Nanobody recognition of a copper amine oxidase-like N-terminal domain-containing protein

The target, from Lactobacillaceae: MDFKNFKPYTLTSGPSTMTVSKSGVSFSQKSVIKLHKTRYARLLIDYKDKMVAVQEAEKDDENAAPFYNPKRKIITARWNYVDLVNSLANLMDWDTKKYTYRMDGKYIAEKKALVFDLKEHKILNK

The starting nanobody, numbered sequentially like the target: DVQLVESGGGLVQPGGSLRLSCAASGDIFFFSRIGWYRQAPGKQRELVATIAILGKTNYADSVKGRFTISRDNAKNTVYLQMNSLRPEDTAVYYCNARTATLFGPPEDYWGQGTLVTVSS

Predicted starting complex, target first:
Amino acid sequence: MDFKNFKPYTLTSGPSTMTVSKSGVSFSQKSVIKLHKTRYARLLIDYKDKMVAVQEAEKDDENAAPFYNPKRKIITARWNYVDLVNSLANLMDWDTKKYTYRMDGKYIAEKKALVFDLKEHKILNK
Amino acid sequence: DVQLVESGGGLVQPGGSLRLSCAASGDIFFFSRIGWYRQAPGKQRELVATIAILGKTNYADSVKGRFTISRDNAKNTVYLQMNSLRPEDTAVYYCNARTATLFGPPEDYWGQGTLVTVSS
Repeated sequence: MDFKNFKPYTLTSGPSTMTVSKSGVSFSQKSVIKLHKTRYARLLIDYKDKMVAVQEAEKDDENAAPFYNPKRKIITARWNYVDLVNSLANLMDWDTKKYTYRMDGKYIAEKKALVFDLKEHKILNK
Repeated sequence: DVQLVESGGGLVQPGGSLRLSCAASGDIFFFSRIGWYRQAPGKQRELVATIAILGKTNYADSVKGRFTISRDNAKNTVYLQMNSLRPEDTAVYYCNARTATLFGPPEDYWGQGTLVTVSS
């Protein structure tokens, strides 16, 4: 069997992305699937190295926030926290009023987390 | 570097109210869980309340319903509103900032503390 189409790091199935816009932070379908459709996720921000991690969590974990909602028909996740967007924009000197910023993530199974390097972003026009 | 400055402590009668403030410097305010701890004479420091980066709050059972933690991002300040104060709330109150990391131990930062005395 040739499973070149099944390699876990091929881009043919779409990238695991985090996207920051003026209205919030959104995660692609592949990001949610990589995080095993976790109902809750912990946000970790390394402001010195400008890295973000989204880690699988439980409801009662201290820094957990709702992530995937199985009652909805779509497999995406979105955090509509304006203060988070503004904080990331200040950290990165981003203009989220004009641009949308997209990062590809890498999953680290040992930590059950997707990691996004904010310094390696693509700028998307609105 | 990170500095946490508490204020608002003082002497208050039982049943009274105080609001503590924790002003944070630098980028740490937006990227840390912020919490209040207290230490009474002869006792270990204990958790009072926390507020996470995304706003989730947690309270010790002994203060639930009486204390409220909140965040004012415009002022880089976290507040602890303490209502219905009791003598057993007498302690030095400390602000804490905790930065969780994916690869390593969390980093903790502490303020100098502010004294709250509840006495008639």

All structures and effects on binding described here were computed, and none has been tested experimentally.

Round 1. The Arg33Thr variant, altered in CDR1, was predicted to bind about as well as the parent, the best design so far. Arg33 had formed a salt bridge with target Glu62, whereas threonine hydrogen-bonded to the neighboring loop residue Asn63. The salt bridge appeared replaceable, and the parent was kept.

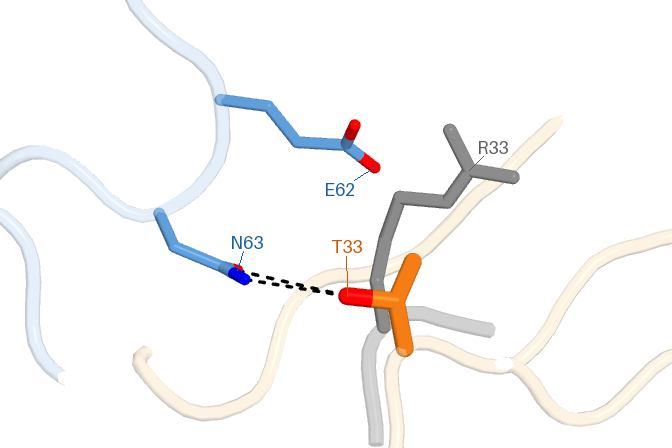
Arg33Thr beside target Glu62 and Asn63, with the old side chain gray, the new one orange and target residues blue. Each close-up shows one of several predicted models, with close polar atoms joined by dashes; the text follows the consensus of the predictions, so the two can differ.

Round 2. With Arg33His, predicted affinity stayed put. Histidine gave up the salt bridge to target Glu62 and found no lasting partner, suggesting that this side chain contributed little overall. Arginine was retained.

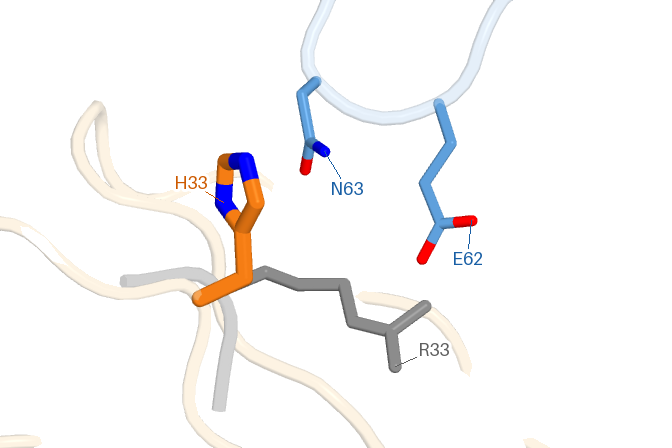
Arg33His near target Glu62 and Asn63.

Round 3. Introducing Phe103Ile into CDR3 decreased the modeled affinity. Phenylalanine had rested against target Ile108 and Lys111, but isoleucine held neither, and binder Leu102 lost target Ala113. The shorter, branched side chain probably lacked the reach of a ring. It was not adopted.

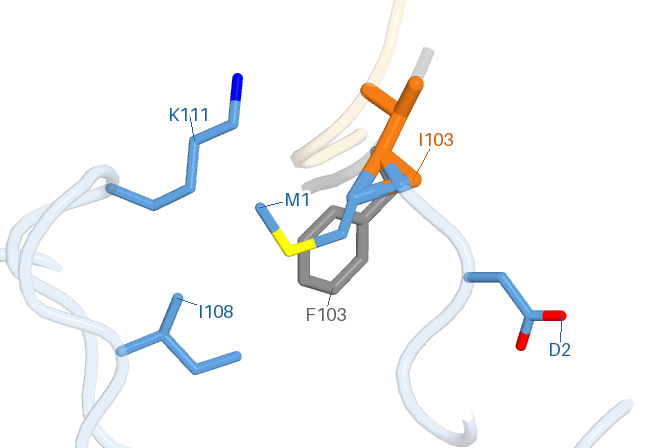
Phe103Ile with target Met1, Asp2, Ile108 and Lys111.

Round 4. Phe103Tyr was predicted to leave binding essentially unchanged, and the parent stood. Tyrosine stayed against target Lys111, although it lost Ile108 and binder Leu102 again left target Ala113. The feature that mattered therefore seemed to be an aromatic ring beside the lysine, whose long hydrocarbon stem offers a packing surface.

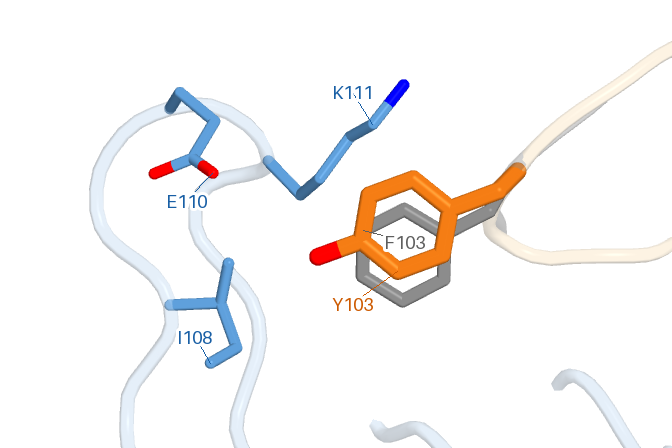
Phe103Tyr with target Ile108, Glu110 and Lys111.

Round 5. Leu54Phe, in CDR2, outperformed the parent in predicted affinity. Leucine had touched target Leu43, Trp79, Tyr81 and Leu84. Phenylalanine kept Leu43 and Tyr81 and reached Asn63, Ala64 and Ala65, probably filling this largely nonpolar site more completely. CDR1 also resettled: Phe30 gained target Asp83 and Leu84, while Phe31 exchanged target Tyr47 and Leu91 for Leu43. This variant became the parent.

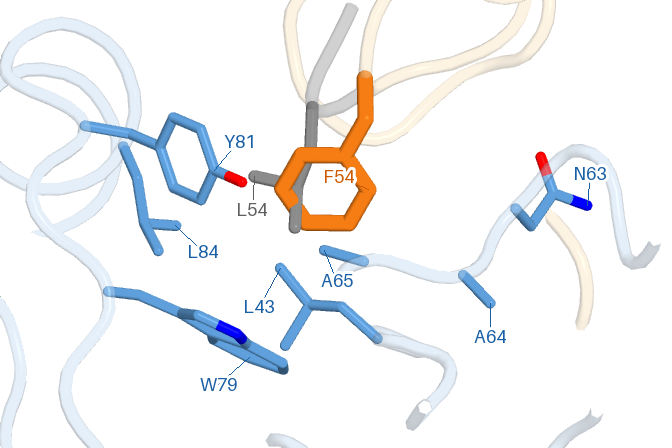
Leu54Phe among target Leu43, Asn63, Ala64, Ala65, Trp79, Tyr81 and Leu84.

Round 6. The binder bearing Ala52Ser in CDR2 fell below the parent in predicted affinity and was set aside. Alanine had lain against target Glu62. Serine added a hydrogen bond to that residue's backbone and touched Asn63, but binder Asn58 lost its own bond to Glu62. Even a little extra bulk may have disturbed the fit against this loop.

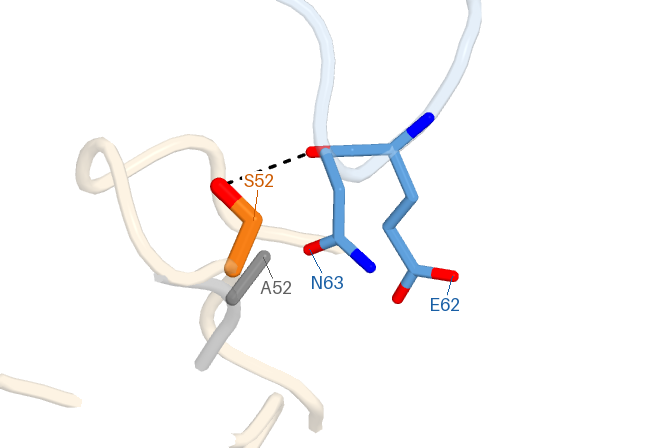
Ala52Ser beside target Glu62 and Asn63.

Round 7. Compared with the parent, the Phe54Tyr variant was predicted to be a far weaker binder. The ring still met target Asn63, Ala64, Ala65 and Tyr81 but lost Leu43, and binder Lys56 and Asn58 let go of target Glu62. The added hydroxyl was probably hard to accommodate in a snug, nonpolar site. Phenylalanine stayed.

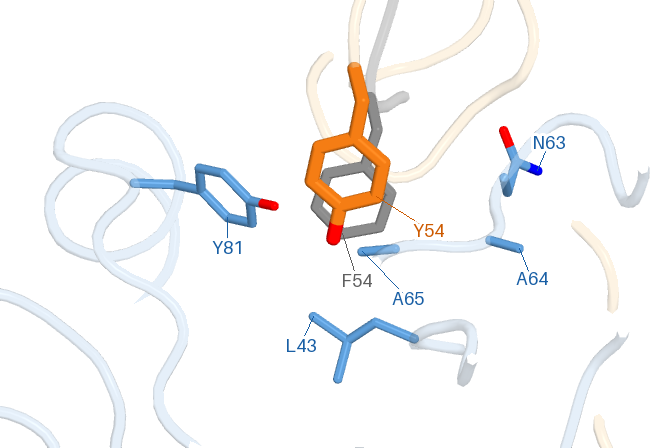
Phe54Tyr among target Leu43, Asn63, Ala64, Ala65 and Tyr81.

Round 8. When CDR1 received Phe30Arg, the expected affinity held steady. Arginine preserved phenylalanine's contacts with the target helix at Asp83, Leu84 and Ser87 and added a salt bridge to Asp83. The cost of taking a charge out of water may have offset the new attraction. The parent was kept.

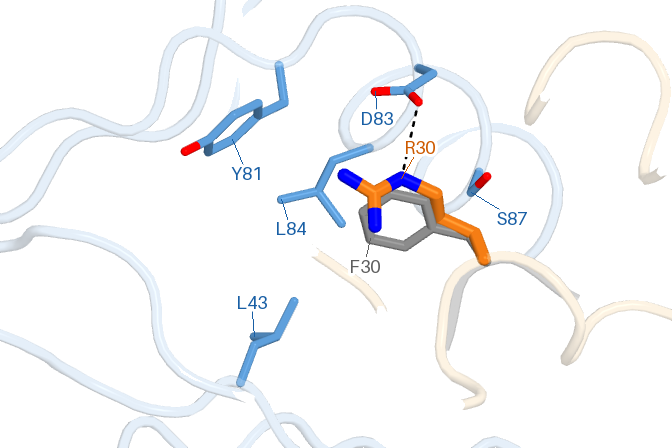
Phe30Arg with target Leu43, Tyr81, Asp83, Leu84 and Ser87.

Round 9. Introducing Thr101Val into CDR3 left the computed affinity about the same. Threonine had only grazed target Leu44, and valine brushed Leu44 and Ile45 just as lightly. Exchanging a hydroxyl for a methyl presumably buried too little surface to matter, and threonine remained.

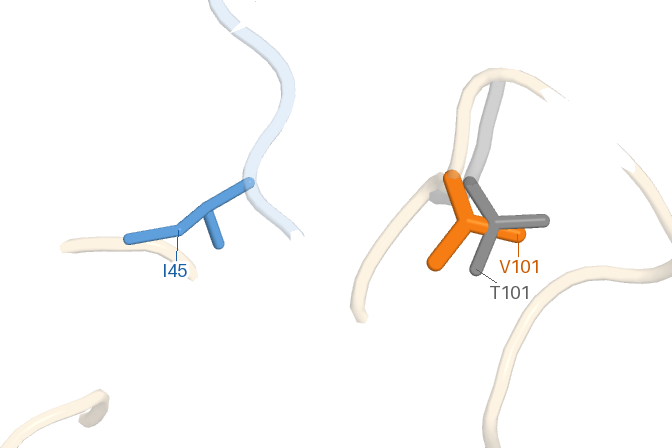
Thr101Val near target Ile45.

Round 10. Ala52Arg was predicted to make the binder much poorer than the parent. Like alanine, arginine touched target Glu62, but it formed no salt bridge, and binder Lys56 and Asn58 both lost that glutamate. Taken with the serine result, this suggested that position 52 had little spare room. Alanine was retained.

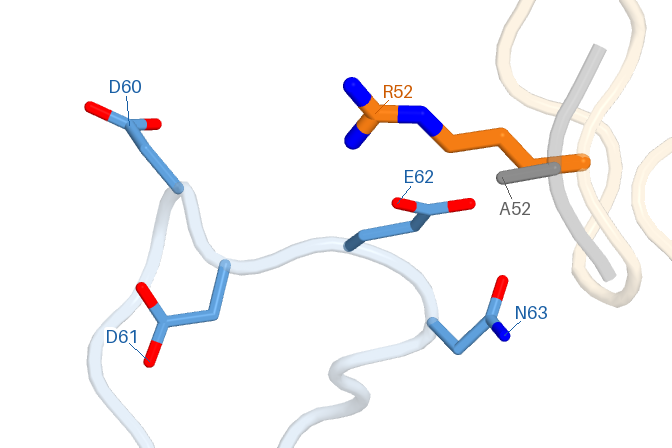
Ala52Arg beside target Asp60, Asp61, Glu62 and Asn63.

Round 11. Phe29Leu, in CDR1, surpassed the parent by a wide margin in predicted affinity. Phenylalanine had made no persistent contact, whereas leucine nestled against target Tyr81, Asp83, Leu84 and Ser87. Binder Phe30 moved from target Asp83 and Leu84 to Ile45 and Tyr47, and binder Asp27 gained a hydrogen bond to target Ser87. The smaller side chain apparently fitted against the helix and let its neighbor cover another hydrophobic patch. This variant became the parent.

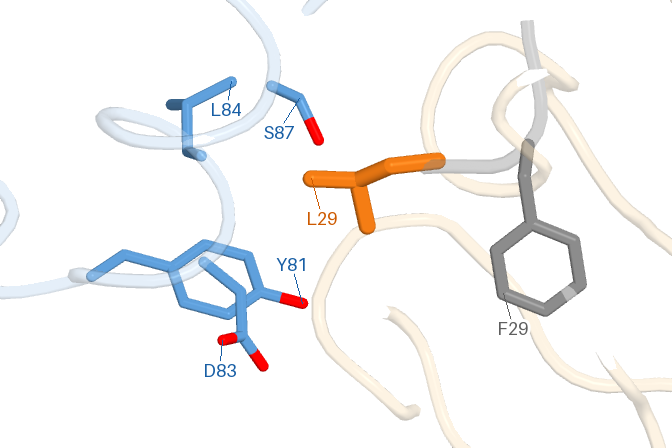
Phe29Leu with target Tyr81, Asp83, Leu84 and Ser87.

Round 12. The binder bearing Ile53Leu in CDR2 was predicted to perform like the parent and did not displace it. Both isomers touched target Leu43 and made a backbone hydrogen bond to Tyr81. Leucine gained target Ile45 but lost the backbone bond to Asn63, apparently an even trade.

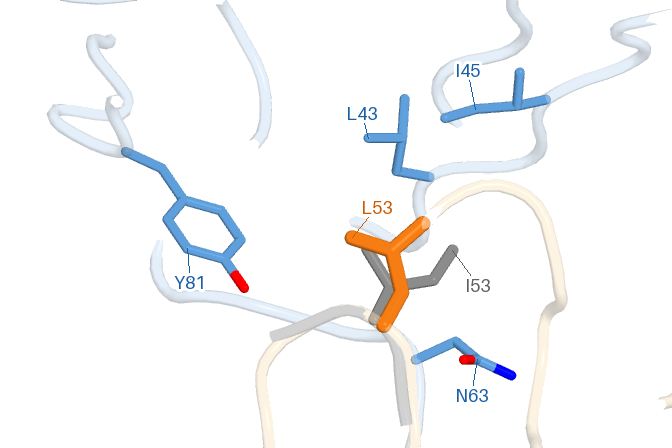
Ile53Leu with target Leu43, Ile45, Asn63 and Tyr81.

Round 13. The Ala100Glu variant, altered in CDR3, was predicted to be weaker than the parent and was dropped. Alanine had skimmed target Leu44 and Ile45, while glutamate pressed against Leu44, a poor partner for a charge. The disturbance seemed to spread to CDR1, where Asp27 lost its bond to target Ser87 and Leu29 lost target Tyr81 and Asp83.

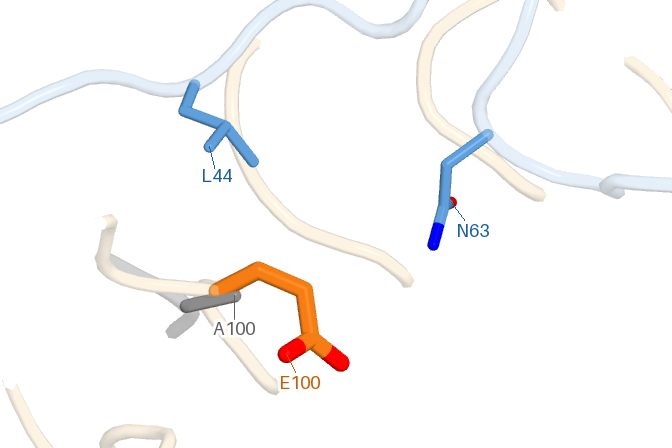
Ala100Glu near target Leu44 and Asn63.

Round 14. With Phe103Asp, predicted affinity fell sharply. Aspartate abandoned target Ile108 and Lys111 and, in an altered pose, formed a salt bridge with Arg78 and a hydrogen bond with Asn80. Binder Ser32 and Ile53 lost their backbone bonds to target Asn63. The new polar pairings apparently could not replace the aromatic packing, and the parent stood.

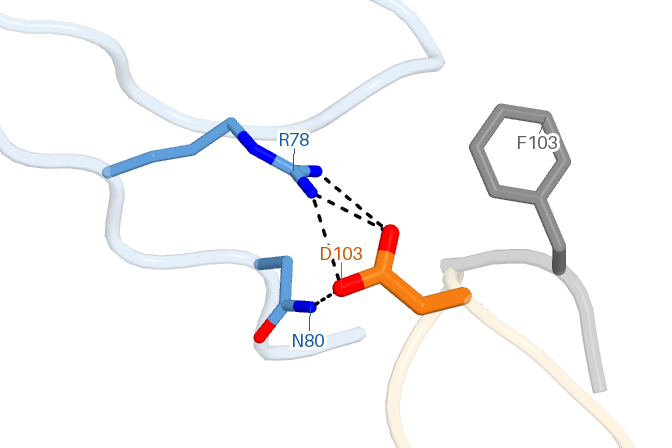
Phe103Asp with target Arg78 and Asn80, the old binder laid onto the new pose.

Round 15. Introducing Ser32Asn into CDR1 made no clear difference to the modeled affinity. Both residues bonded to target Asn63 through the binder's backbone, an interaction that needs no particular side chain. Asparagine also leaned against Asn63, without evident benefit, and serine was kept.

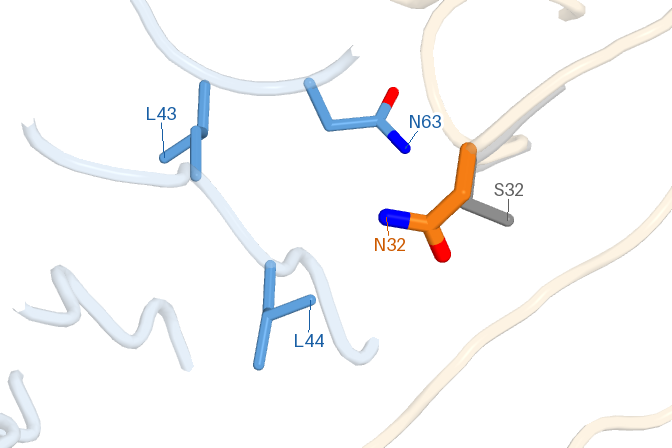
Ser32Asn with target Leu43, Leu44 and Asn63.

Round 16. Asp27Gln, in CDR1, was predicted to leave the binder level with the parent. Glutamine kept the hydrogen bond to target Ser87, added one to its backbone and reached Asn90. Meanwhile binder Leu29, Ile53 and framework Arg71 lost their interactions with target Tyr81, which may have canceled the gain. Aspartate remained.

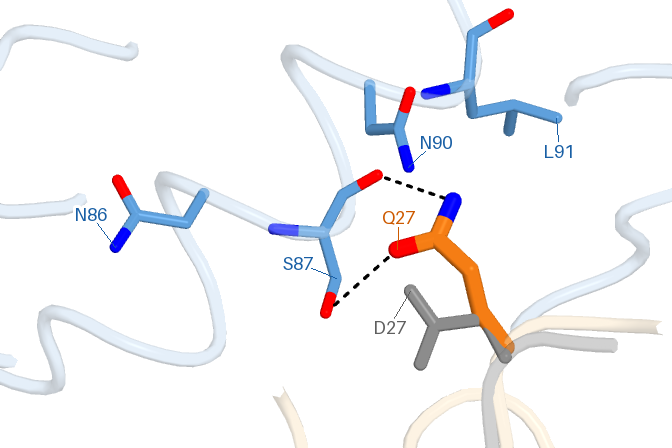
Asp27Gln with target Asn86, Ser87, Asn90 and Leu91.

Round 17. Phe54Ala fell far short of the parent in predicted affinity and was discarded. In the parent, the ring sat among target Leu43, Asn63, Ala64, Ala65, Trp79 and Tyr81. With alanine, the binder could not be placed reliably, so no new contacts could be assigned. The ring was probably a central anchor.

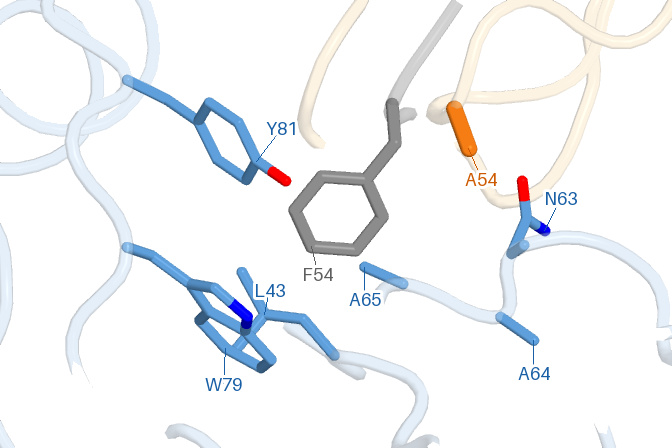
Phe54Ala with target Leu43, Asn63, Ala64, Ala65, Trp79 and Tyr81.

The best design carried Leu54Phe and Phe29Leu. It had a confidently modeled interface and was predicted to bind far better than the starting nanobody.

Its sequence was: DVQLVESGGGLVQPGGSLRLSCAASGDILFFSRIGWYRQAPGKQRELVATIAIFGKTNYADSVKGRFTISRDNAKNTVYLQMNSLRPEDTAVYYCNARTATLFGPPEDYWGQGTLVTVSS

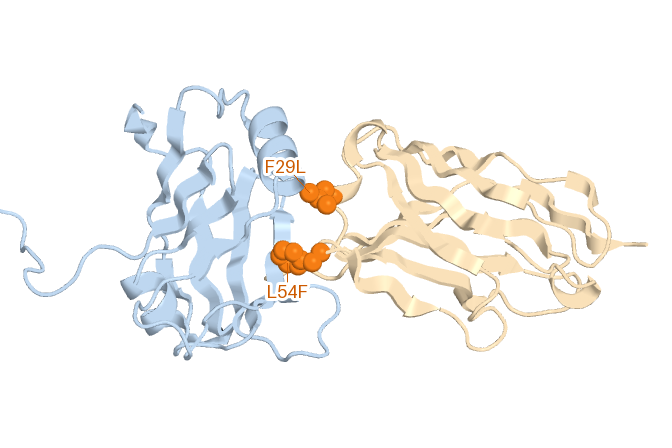
The final complex, with the target pale blue, the binder pale orange and the side chains that differ from the start shown as orange spheres.

Overall, the predictions favored well-fitted hydrophobic side chains. Binder position 54 was best served by phenylalanine, lodged among target Leu43, Ala64, Ala65, Trp79 and Tyr81. Position 29 favored leucine against the target helix at Leu84 and Ser87, leaving binder Phe30 to cover target Ile45, Tyr47 and Leu91. Position 103 called for an aromatic ring, phenylalanine or tyrosine, beside target Lys111. Binder Leu102 lay against target Leu44, Ala53, Lys111 and Ala113, but was never varied.

Binder positions 27, 32, 33, 53 and 101 tolerated the replacements tried, as did position 30 before Leu29 was introduced, and no added hydrogen bond or salt bridge improved predicted affinity. The models argued against enlarging binder Ala52, placing an acid at 100 or 103, removing the ring at 103, and either adding a hydroxyl to Phe54 or shrinking it.